The target was an N-acyltransferase (NAT) from Legionella.

Target sequence: MKCTLREFNLNDAELLFSWRNDPVIYLKSSRKEPVTLDEHTKWFNEMLHSDESHIFIMECDGKPIGQIRYNRNEDDSLKLSIFLIPEFQHKGIGSELLLDSFTLLKQHDKPIKIVAEVLVENTPSHLFFQKHSFTLDTTFSNKSIIRYVKII

Starting binder sequence: MKKDVGKMSKKELREFVKEQKKEMGVDNEDDIMTALIFISMGISGLSSRPSKPEAKNPSAKEAKELVKEFLEWRAKR

In silico complex, binder last:
Amino acid sequence: MKCTLREFNLNDAELLFSWRNDPVIYLKSSRKEPVTLDEHTKWFNEMLHSDESHIFIMECDGKPIGQIRYNRNEDDSLKLSIFLIPEFQHKGIGSELLLDSFTLLKQHDKPIKIVAEVLVENTPSHLFFQKHSFTLDTTFSNKSIIRYVKII
Amino acid sequence: MKKDVGKMSKKELREFVKEQKKEMGVDNEDDIMTALIFISMGISGLSSRPSKPEAKNPSAKEAKELVKEFLEWRAKR
Repeated sequence: MKCTLREFNLNDAELLFSWRNDPVIYLKSSRKEPVTLDEHTKWFNEMLHSDESHIFIMECDGKPIGQIRYNRNEDDSLKLSIFLIPEFQHKGIGSELLLDSFTLLKQHDKPIKIVAEVLVENTPSHLFFQKHSFTLDTTFSNKSIIRYVKII
Repeated sequence: MKKDVGKMSKKELREFVKEQKKEMGVDNEDDIMTALIFISMGISGLSSRPSKPEAKNPSAKEAKELVKEFLEWRAKR
């Protein structure tokens, strides 16, 4: 089984809508609600016009199995969001592709601050980011969210 | 001529939309991009007369015709 990253394209609009509205996925994010078609279309259009955001589609044997997103914050850090569909979890695929995404981002030889914001109750994500040497951001205060930081 | 619109990079897609704006005389590139997104999702003619879009990976030529049809349909609503 060969797993790779690619940038998203127009064909991913329906897939990303489907994933965003899957309760298994959105209940693990800070916004625990589905989105309307109009909201998704507006967001997708914004992503197509943005040079500040990256959406990488994870594929195994040509099948989309997840995504890695990076959204640039005002402080120039990149906010990371990552998910895999359940069938492909716990196989080291997310770890491998996360590292591949760092390589894609590092094309300028500048340090990059990566930020991950994780719901307090999402224990698997806490373990995942700790495994990848993300550290707790003690300057961030939120009762529902823990922020992790990594410089790459 | 044969590059699927659905697999264009963001830059290529933006250039394609600018070309369509000029050819169609449409004032707003967002309308064209929105049409392309709806076509890619299999959503066309959103209500009483759904047009069946082509495959999700239309060629640039097919996409031009689908966008034109979609915008005309929307303008009548």

All structures and outcomes described here were predicted by a model, and none was measured in an experiment.

## Variant 1: Ser40Ala and Ser44Thr

In the binder's second helix, Ser40 lay against target Leu10 and hydrogen-bonded to its backbone, while loop residue Ser44 had no lasting target contact. Taken together, Ser40Ala and Ser44Thr appeared binding-neutral in the prediction, and the starting design remained the parent sequence. Ala40 still met Leu10 without the hydrogen bond, suggesting that the bond was dispensable. Thr44 stayed off the interface.

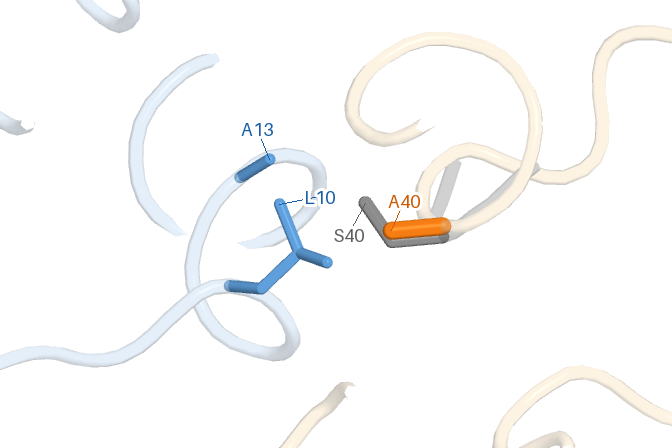
Ser40Ala beside target Leu10 and Ala13, with the old side chain in gray, the new one in orange and target residues in blue. Dashes in these pictures mark polar contacts in a single prediction; only those that persist from model to model count as bonds in the text.

## Variant 2: Leu36Asp and Lys56Arg

The binder was changed by Leu36Asp, at a helix 2 contact with target Leu10, and Lys56Arg, at a helix 3 salt bridge with target Glu14. What followed for predicted binding was severe impairment. The variant could not be placed reliably on the target. Burying a charge against leucine was a plausible cause, though the arginine may have contributed.

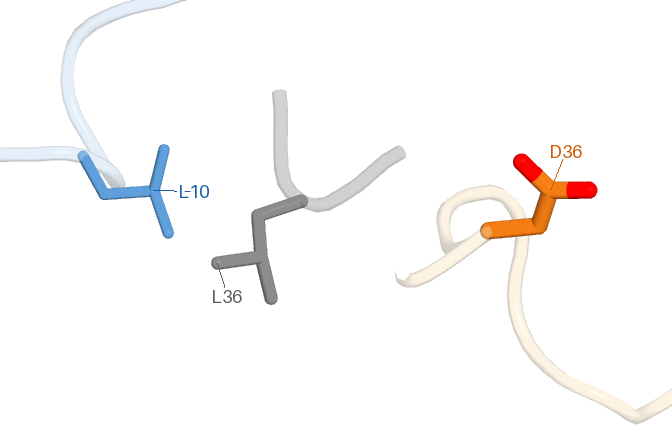
Leu36Asp near target Leu10, with the variant overlaid on the parent's pose.

## Variant 3: Met33Ala and Ile43Phe

Met33 in helix 2 rested against target Asn45, Leu48 and His49, and loop residue Ile43 against target Leu37. Introduced into the binder, Met33Ala and Ile43Phe gave a lower predicted affinity. Phe43 still met Leu37, but Ala33 only grazed Asn45 and His49. Binder Leu36 left target Leu10, while binder Lys10 gained a hydrogen bond to the target's Met47 backbone. Alanine probably left empty the space methionine had filled.

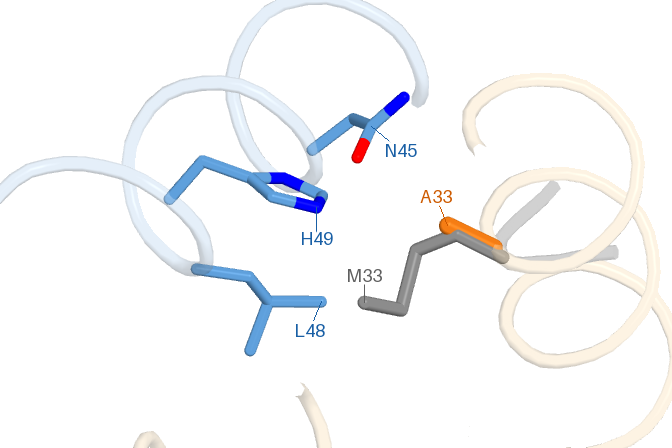
Met33Ala with target Asn45, Leu48 and His49.

## Variant 4: Arg14Tyr and Met41His

Arg14 in helix 1 hydrogen-bonded to the target's Leu48 backbone, leaned on His49 and formed a salt bridge with Asp51. Met41 in helix 2 nestled among target Ala13, Glu14, Phe17, Leu37 and His40. Arg14Tyr with Met41His was expected to weaken binding greatly. Tyr14 merely brushed His49, and His41 retained only Ala13, Phe17 and Leu37. Target Leu10 also lost its contact with binder Ile37 and its hydrogen bond with Ser40. Both the missing charge pair and the poorer fit of a rigid, polar ring could have mattered.

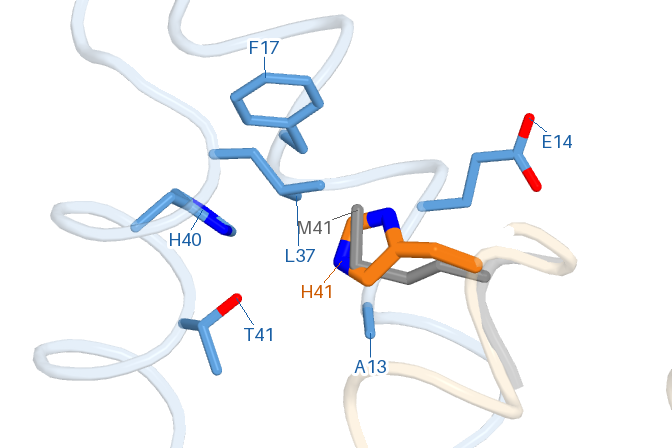
Met41His among target Ala13, Glu14, Phe17, Leu37, His40 and Thr41.

## Variant 5: Arg14Lys and Met41Lys

Arg14Lys kept a positive charge opposite target Asp51, and Met41Lys added one at the largely nonpolar patch around target Phe17. Together they appeared to strongly disfavor binding in the model. Lys14 preserved the salt bridge and bonded to the target's His49 backbone, but Lys41 left the patch and only skimmed target Asn11 and Glu14. The cost of burying a charge at position 41 seemed the likelier explanation.

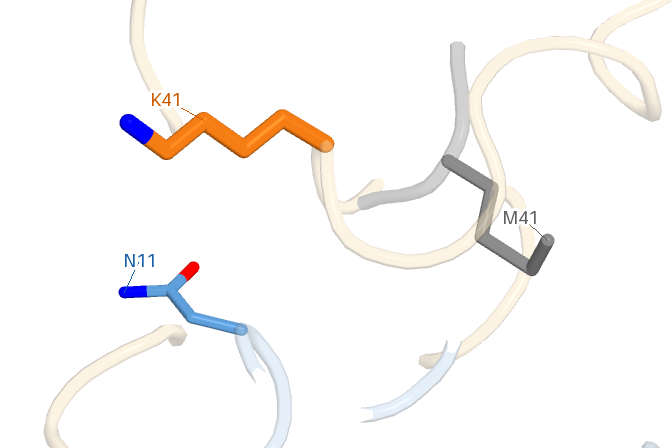
Met41Lys near target Asn11, with the old binder overlaid on the new pose.

## Variant 6: Val5Ile and Ile43Phe

The binder's loops were changed by Val5Ile, at a faint contact with target Leu10, and Ile43Phe, beside target Leu37. No net effect on predicted binding followed. Ile5 remained marginal, Phe43 made no stable contact, and binder Leu36 again left Leu10. This tolerance of Ile43Phe pointed toward Met33Ala as the problem in variant 3.

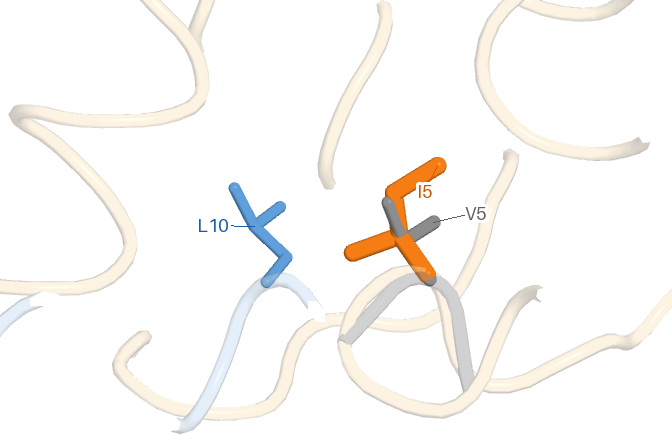
Val5Ile beside target Leu10.

## Variant 7: Thr34Ser and Pro58Leu

Thr34 in helix 2 lightly touched target Thr41 and Asn45, and loop residue Pro58 had no regular partner on the target. Once introduced, Thr34Ser and Pro58Leu gave an improved predicted affinity, and this variant became the parent sequence. The new residues engaged the target no more than the old ones, and binder Asn57 lost its hydrogen bond to target Asn11. The contacts did not explain the gain.

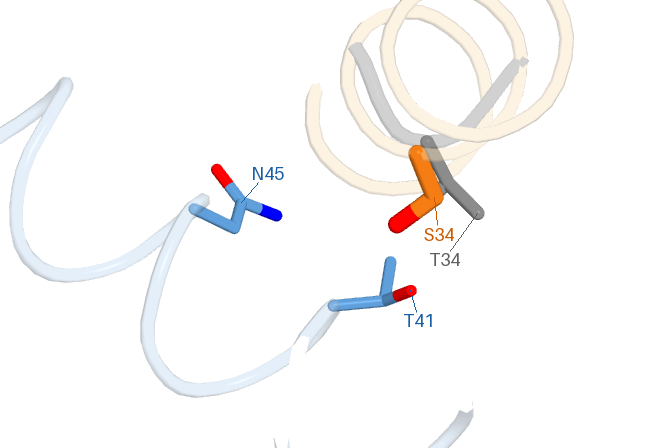
Thr34Ser with target Thr41 and Asn45.

## Variant 8: Leu13Val and Met33His

Leu13 in helix 1 bridged target Leu10 and Leu48, and binder Met33 also covered Leu48. Leu13Val with Met33His was expected to weaken binding sharply. Val13 no longer reached Leu10, nor did binder Ile37. His33 hydrogen-bonded to target Asn45 and His49 but gave up Leu48. New polar bonds apparently could not repay the lost hydrophobic packing.

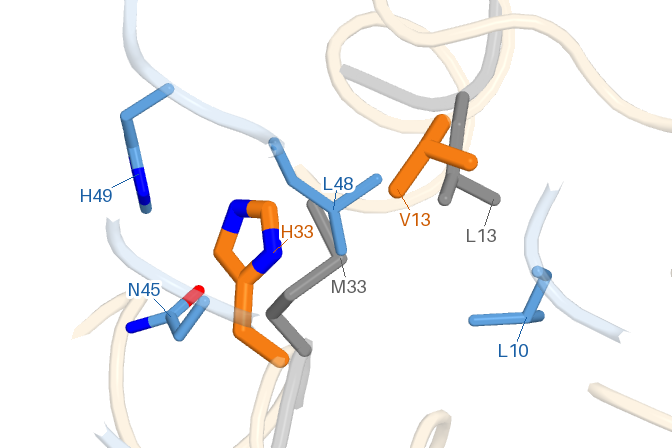
Met33His and Leu13Val with target Leu10, Asn45, Leu48 and His49.

## Variant 9: Phe38Leu and Ser40Ala

In the parent sequence, Phe38 of helix 2 lay on target Leu37 and Thr41, and Ser40 bonded to the target's Leu10 backbone. As a pair, Phe38Leu and Ser40Ala appeared neutral for modelled binding and were not kept. Leu38 held only Leu37, and Ala40 touched Leu10 without the bond. Keeping the nonpolar contacts seemed to be enough.

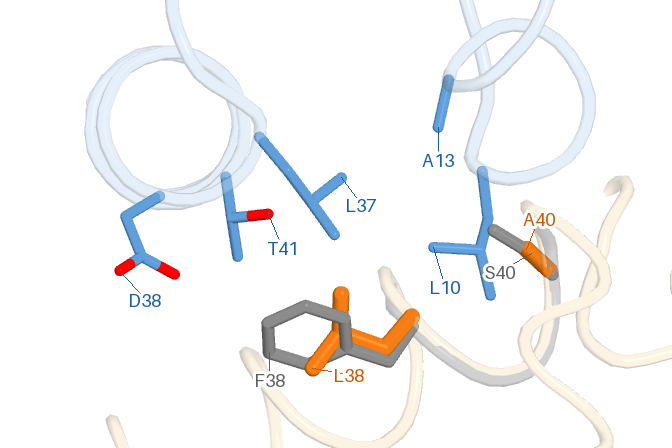
Phe38Leu and Ser40Ala with target Leu10, Ala13, Leu37, Asp38 and Thr41.

## Variant 10: Val26Ala and Pro53Glu

The binder was changed by Val26Ala in a loop and Pro53Glu in helix 3, both at sites without sustained target contact. Predicted binding was enhanced, and both mutations entered the parent sequence. Neither new residue engaged the target, but binder Lys52 now lay against target Glu14 in a salt bridge. Target Leu10 lost its contact with binder Ile37 and its hydrogen bond with Ser40. Replacing proline may have let helix 3 reposition Lys52, although neither mutation was tested alone.

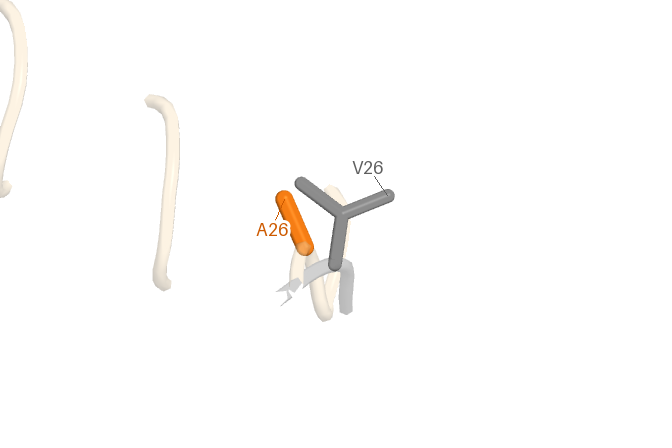
Val26Ala, with no target residue near enough to be drawn.

## Variant 11: Asp30Ser and Ile37Tyr

In helix 2, Asp30 grazed target Asn45 and His49, while Ile37 fitted against target Thr41, Phe44, Asn45 and Leu48. Introducing Asp30Ser and Ile37Tyr compromised the computed affinity. Ser30 brushed only Asn45. Tyr37 left Asn45 and Leu48, reached target Ala13 and Leu37, and hydrogen-bonded to target His40, which binder Met41 no longer touched. The larger ring may have intruded on the methionine's site.

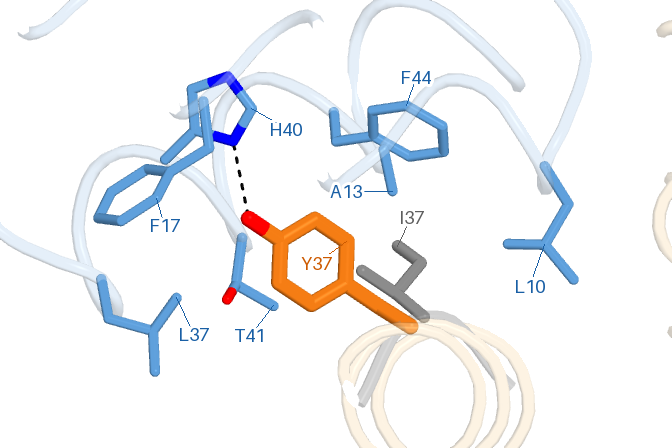
Ile37Tyr among target Leu10, Ala13, Phe17, Leu37, His40, Thr41 and Phe44.

## Variant 12: Lys7Glu and Phe38Leu

Binder loop residue Lys7 skimmed target Asn9 and Asn11, and Phe38 covered target Leu37 and Thr41. Lys7Glu with Phe38Leu was expected to leave binding about as it was, so the parent sequence stood. Glu7 kept the same faint contacts, Leu38 retained Leu37, and binder Ser34 lost a hydrogen bond it had been making to target Asn45. Position 7 was probably too peripheral for its charge to matter.

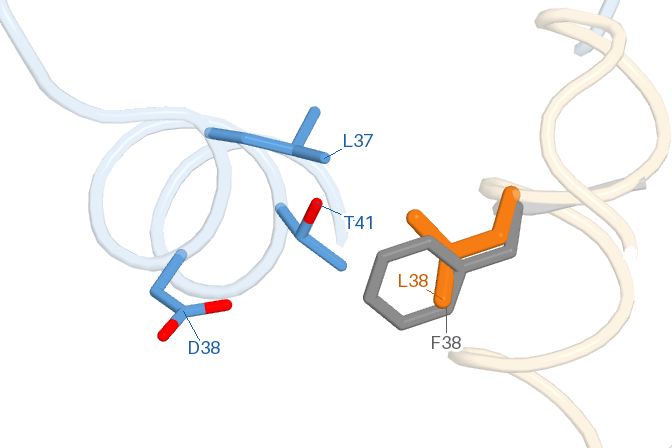
Phe38Leu with target Leu37, Asp38 and Thr41.

## Variant 13: Arg14Thr and Ser40Tyr

Arg14Thr shortened the side chain that reached target Leu48, His49 and Asp51, and Ser40Tyr enlarged one that sat against target Leu10. In combination they appeared to heavily disfavor predicted binding. No dependable bound arrangement emerged, so a lost salt bridge and crowding at Leu10 remained only possible explanations.

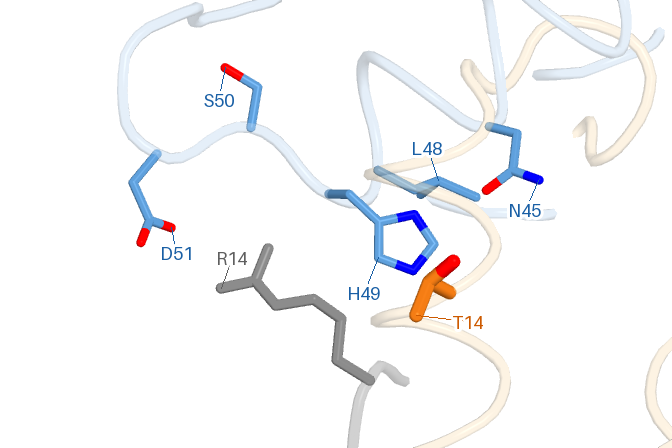
Arg14Thr near target Asn45, Leu48, His49, Ser50 and Asp51, with the variant overlaid on the parent's pose.

## Variant 14: Asp4Pro and Met8Tyr

The binder's opening loop was changed by Asp4Pro, at a site with no persistent target contact, and Met8Tyr, at a glancing contact with target Asn9. Stronger predicted binding followed, and the variant became the parent sequence. Pro4 stayed clear of the target and Tyr8 only brushed Asn9, so the contacts offered no explanation. Proline might have stiffened the loop.

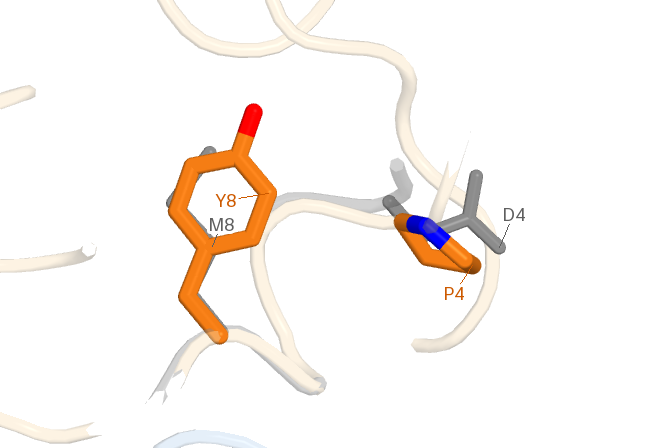
Met8Tyr and Asp4Pro, with no target residue close enough to be shown.

## Variant 15: Arg14Val and Ser40Met

Binder Arg14 engaged target Leu48, His49 and Asp51, and Ser40 adjoined target Leu10. Placed in the binder, Arg14Val and Ser40Met gave a reduced predicted affinity. Met40 maintained the Leu10 contact, but Val14 scarcely reached Leu48 and His49. Losing arginine's salt bridge and hydrogen bond likely outweighed a new bond from binder Lys10 to the target's Met47 backbone.

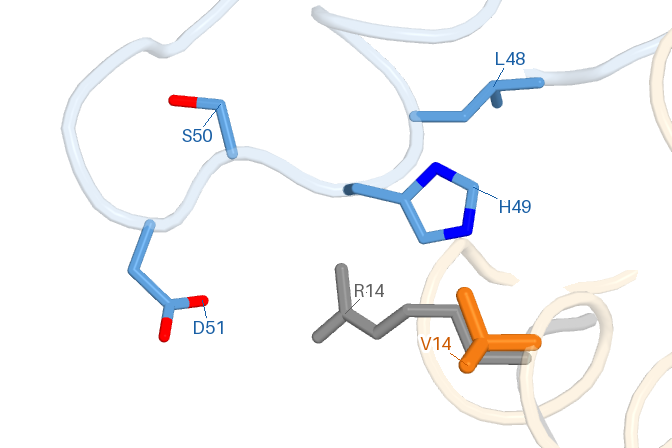
Arg14Val with target Leu48, His49, Ser50 and Asp51.

## Variant 16: Met41Arg and Lys56Thr

Binder Met41 filled the patch around target Phe17, and Lys56 by now lay against target Asn11 with a backbone hydrogen bond. Met41Arg with Lys56Thr was expected to weaken binding. Thr56 preserved the Asn11 contacts. Arg41 hydrogen-bonded to target His40 and Thr41 but lost Glu14 and Phe17, and binder Lys52 also parted from Glu14. Again, a charged side chain seemed a poor substitute for methionine.

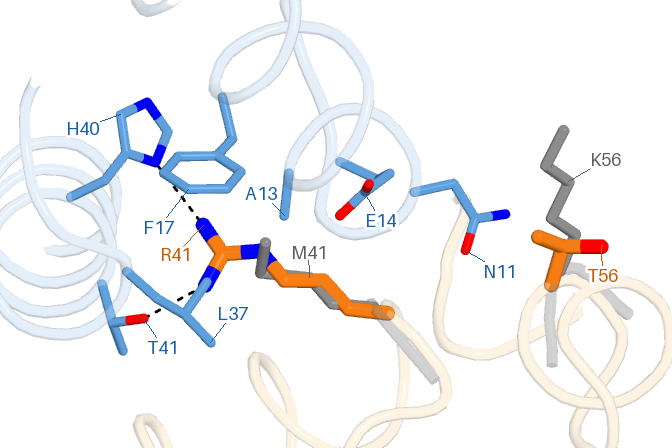
Met41Arg and Lys56Thr with target Asn11, Ala13, Glu14, Phe17, Leu37, His40 and Thr41.

## Variant 17: Met33Ala and Lys56Ile

Met33Ala trimmed the side chain covering target Asn45, Leu48 and His49, and Lys56Ile replaced the one beside target Asn11. Jointly they appeared to disfavor binding severely in the model. The variant had no trustworthy placement on the target. Lost methionine packing would agree with variant 3, but the isoleucine's share could not be separated.

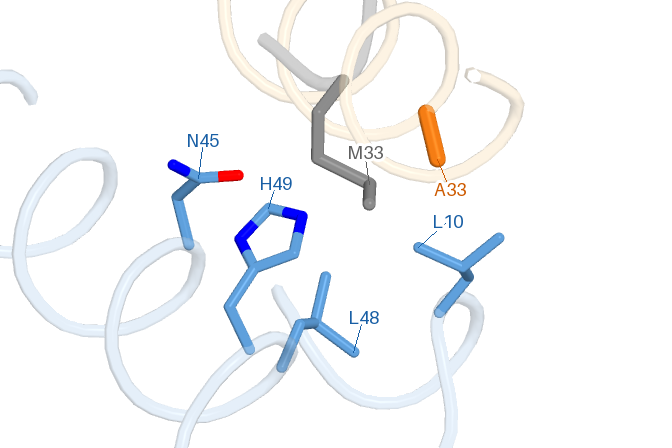
Met33Ala with target Leu10, Asn45, Leu48 and His49.

## The best design

Variant 14 was the best overall, carrying Asp4Pro, Met8Tyr, Val26Ala, Thr34Ser, Pro53Glu and Pro58Leu. Its predicted binding was far better than that of the starting design, and its interface was modelled with confidence.

Final binder sequence: MKKPVGKYSKKELREFVKEQKKEMGADNEDDIMSALIFISMGISGLSSRPSKEEAKNLSAKEAKELVKEFLEWRAKR

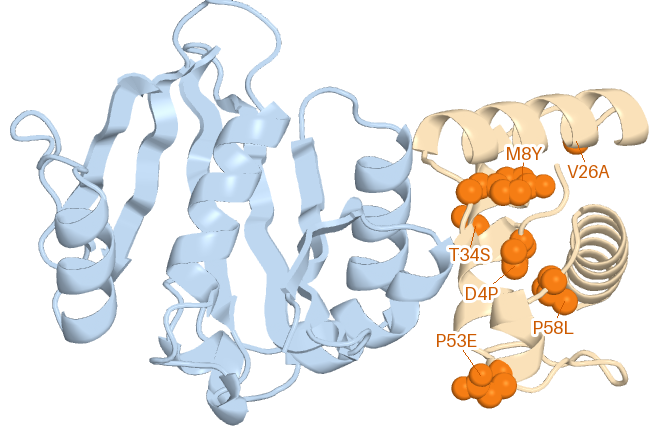
The whole final complex, with the target in pale blue, the binder in pale orange and side chains that differ from the start as orange spheres.

## What the target wanted

The predictions favored a hydrophobic center on the binder: Leu13 and Leu36 against target Leu10, Met33 and Ile37 around target Leu48, and a flexible, uncharged Met41 beside target Phe17. Around it they favored a long, positive side chain at position 14 facing target Asp51. The best design also paired Lys52 with target Glu14, and held hydrogen bonds from Gly6 to target Leu10 and Asn11, from Lys10 to the target's Ser50 and Ser53 backbone, and from Lys56 to Asn11. Alanine was tolerated at binder position 40 and leucine at 38.

Because mutations came in pairs, these single-site preferences remained inferences. Every predicted gain came from positions with little or no target contact and left the central side chains in place. The predictions disfavored variants that shortened Leu13 or Met33, removed the charge at 14, put a bulky ring at 37 or 40, or brought polar or charged side chains to 33, 36 or 41, even when new hydrogen bonds formed.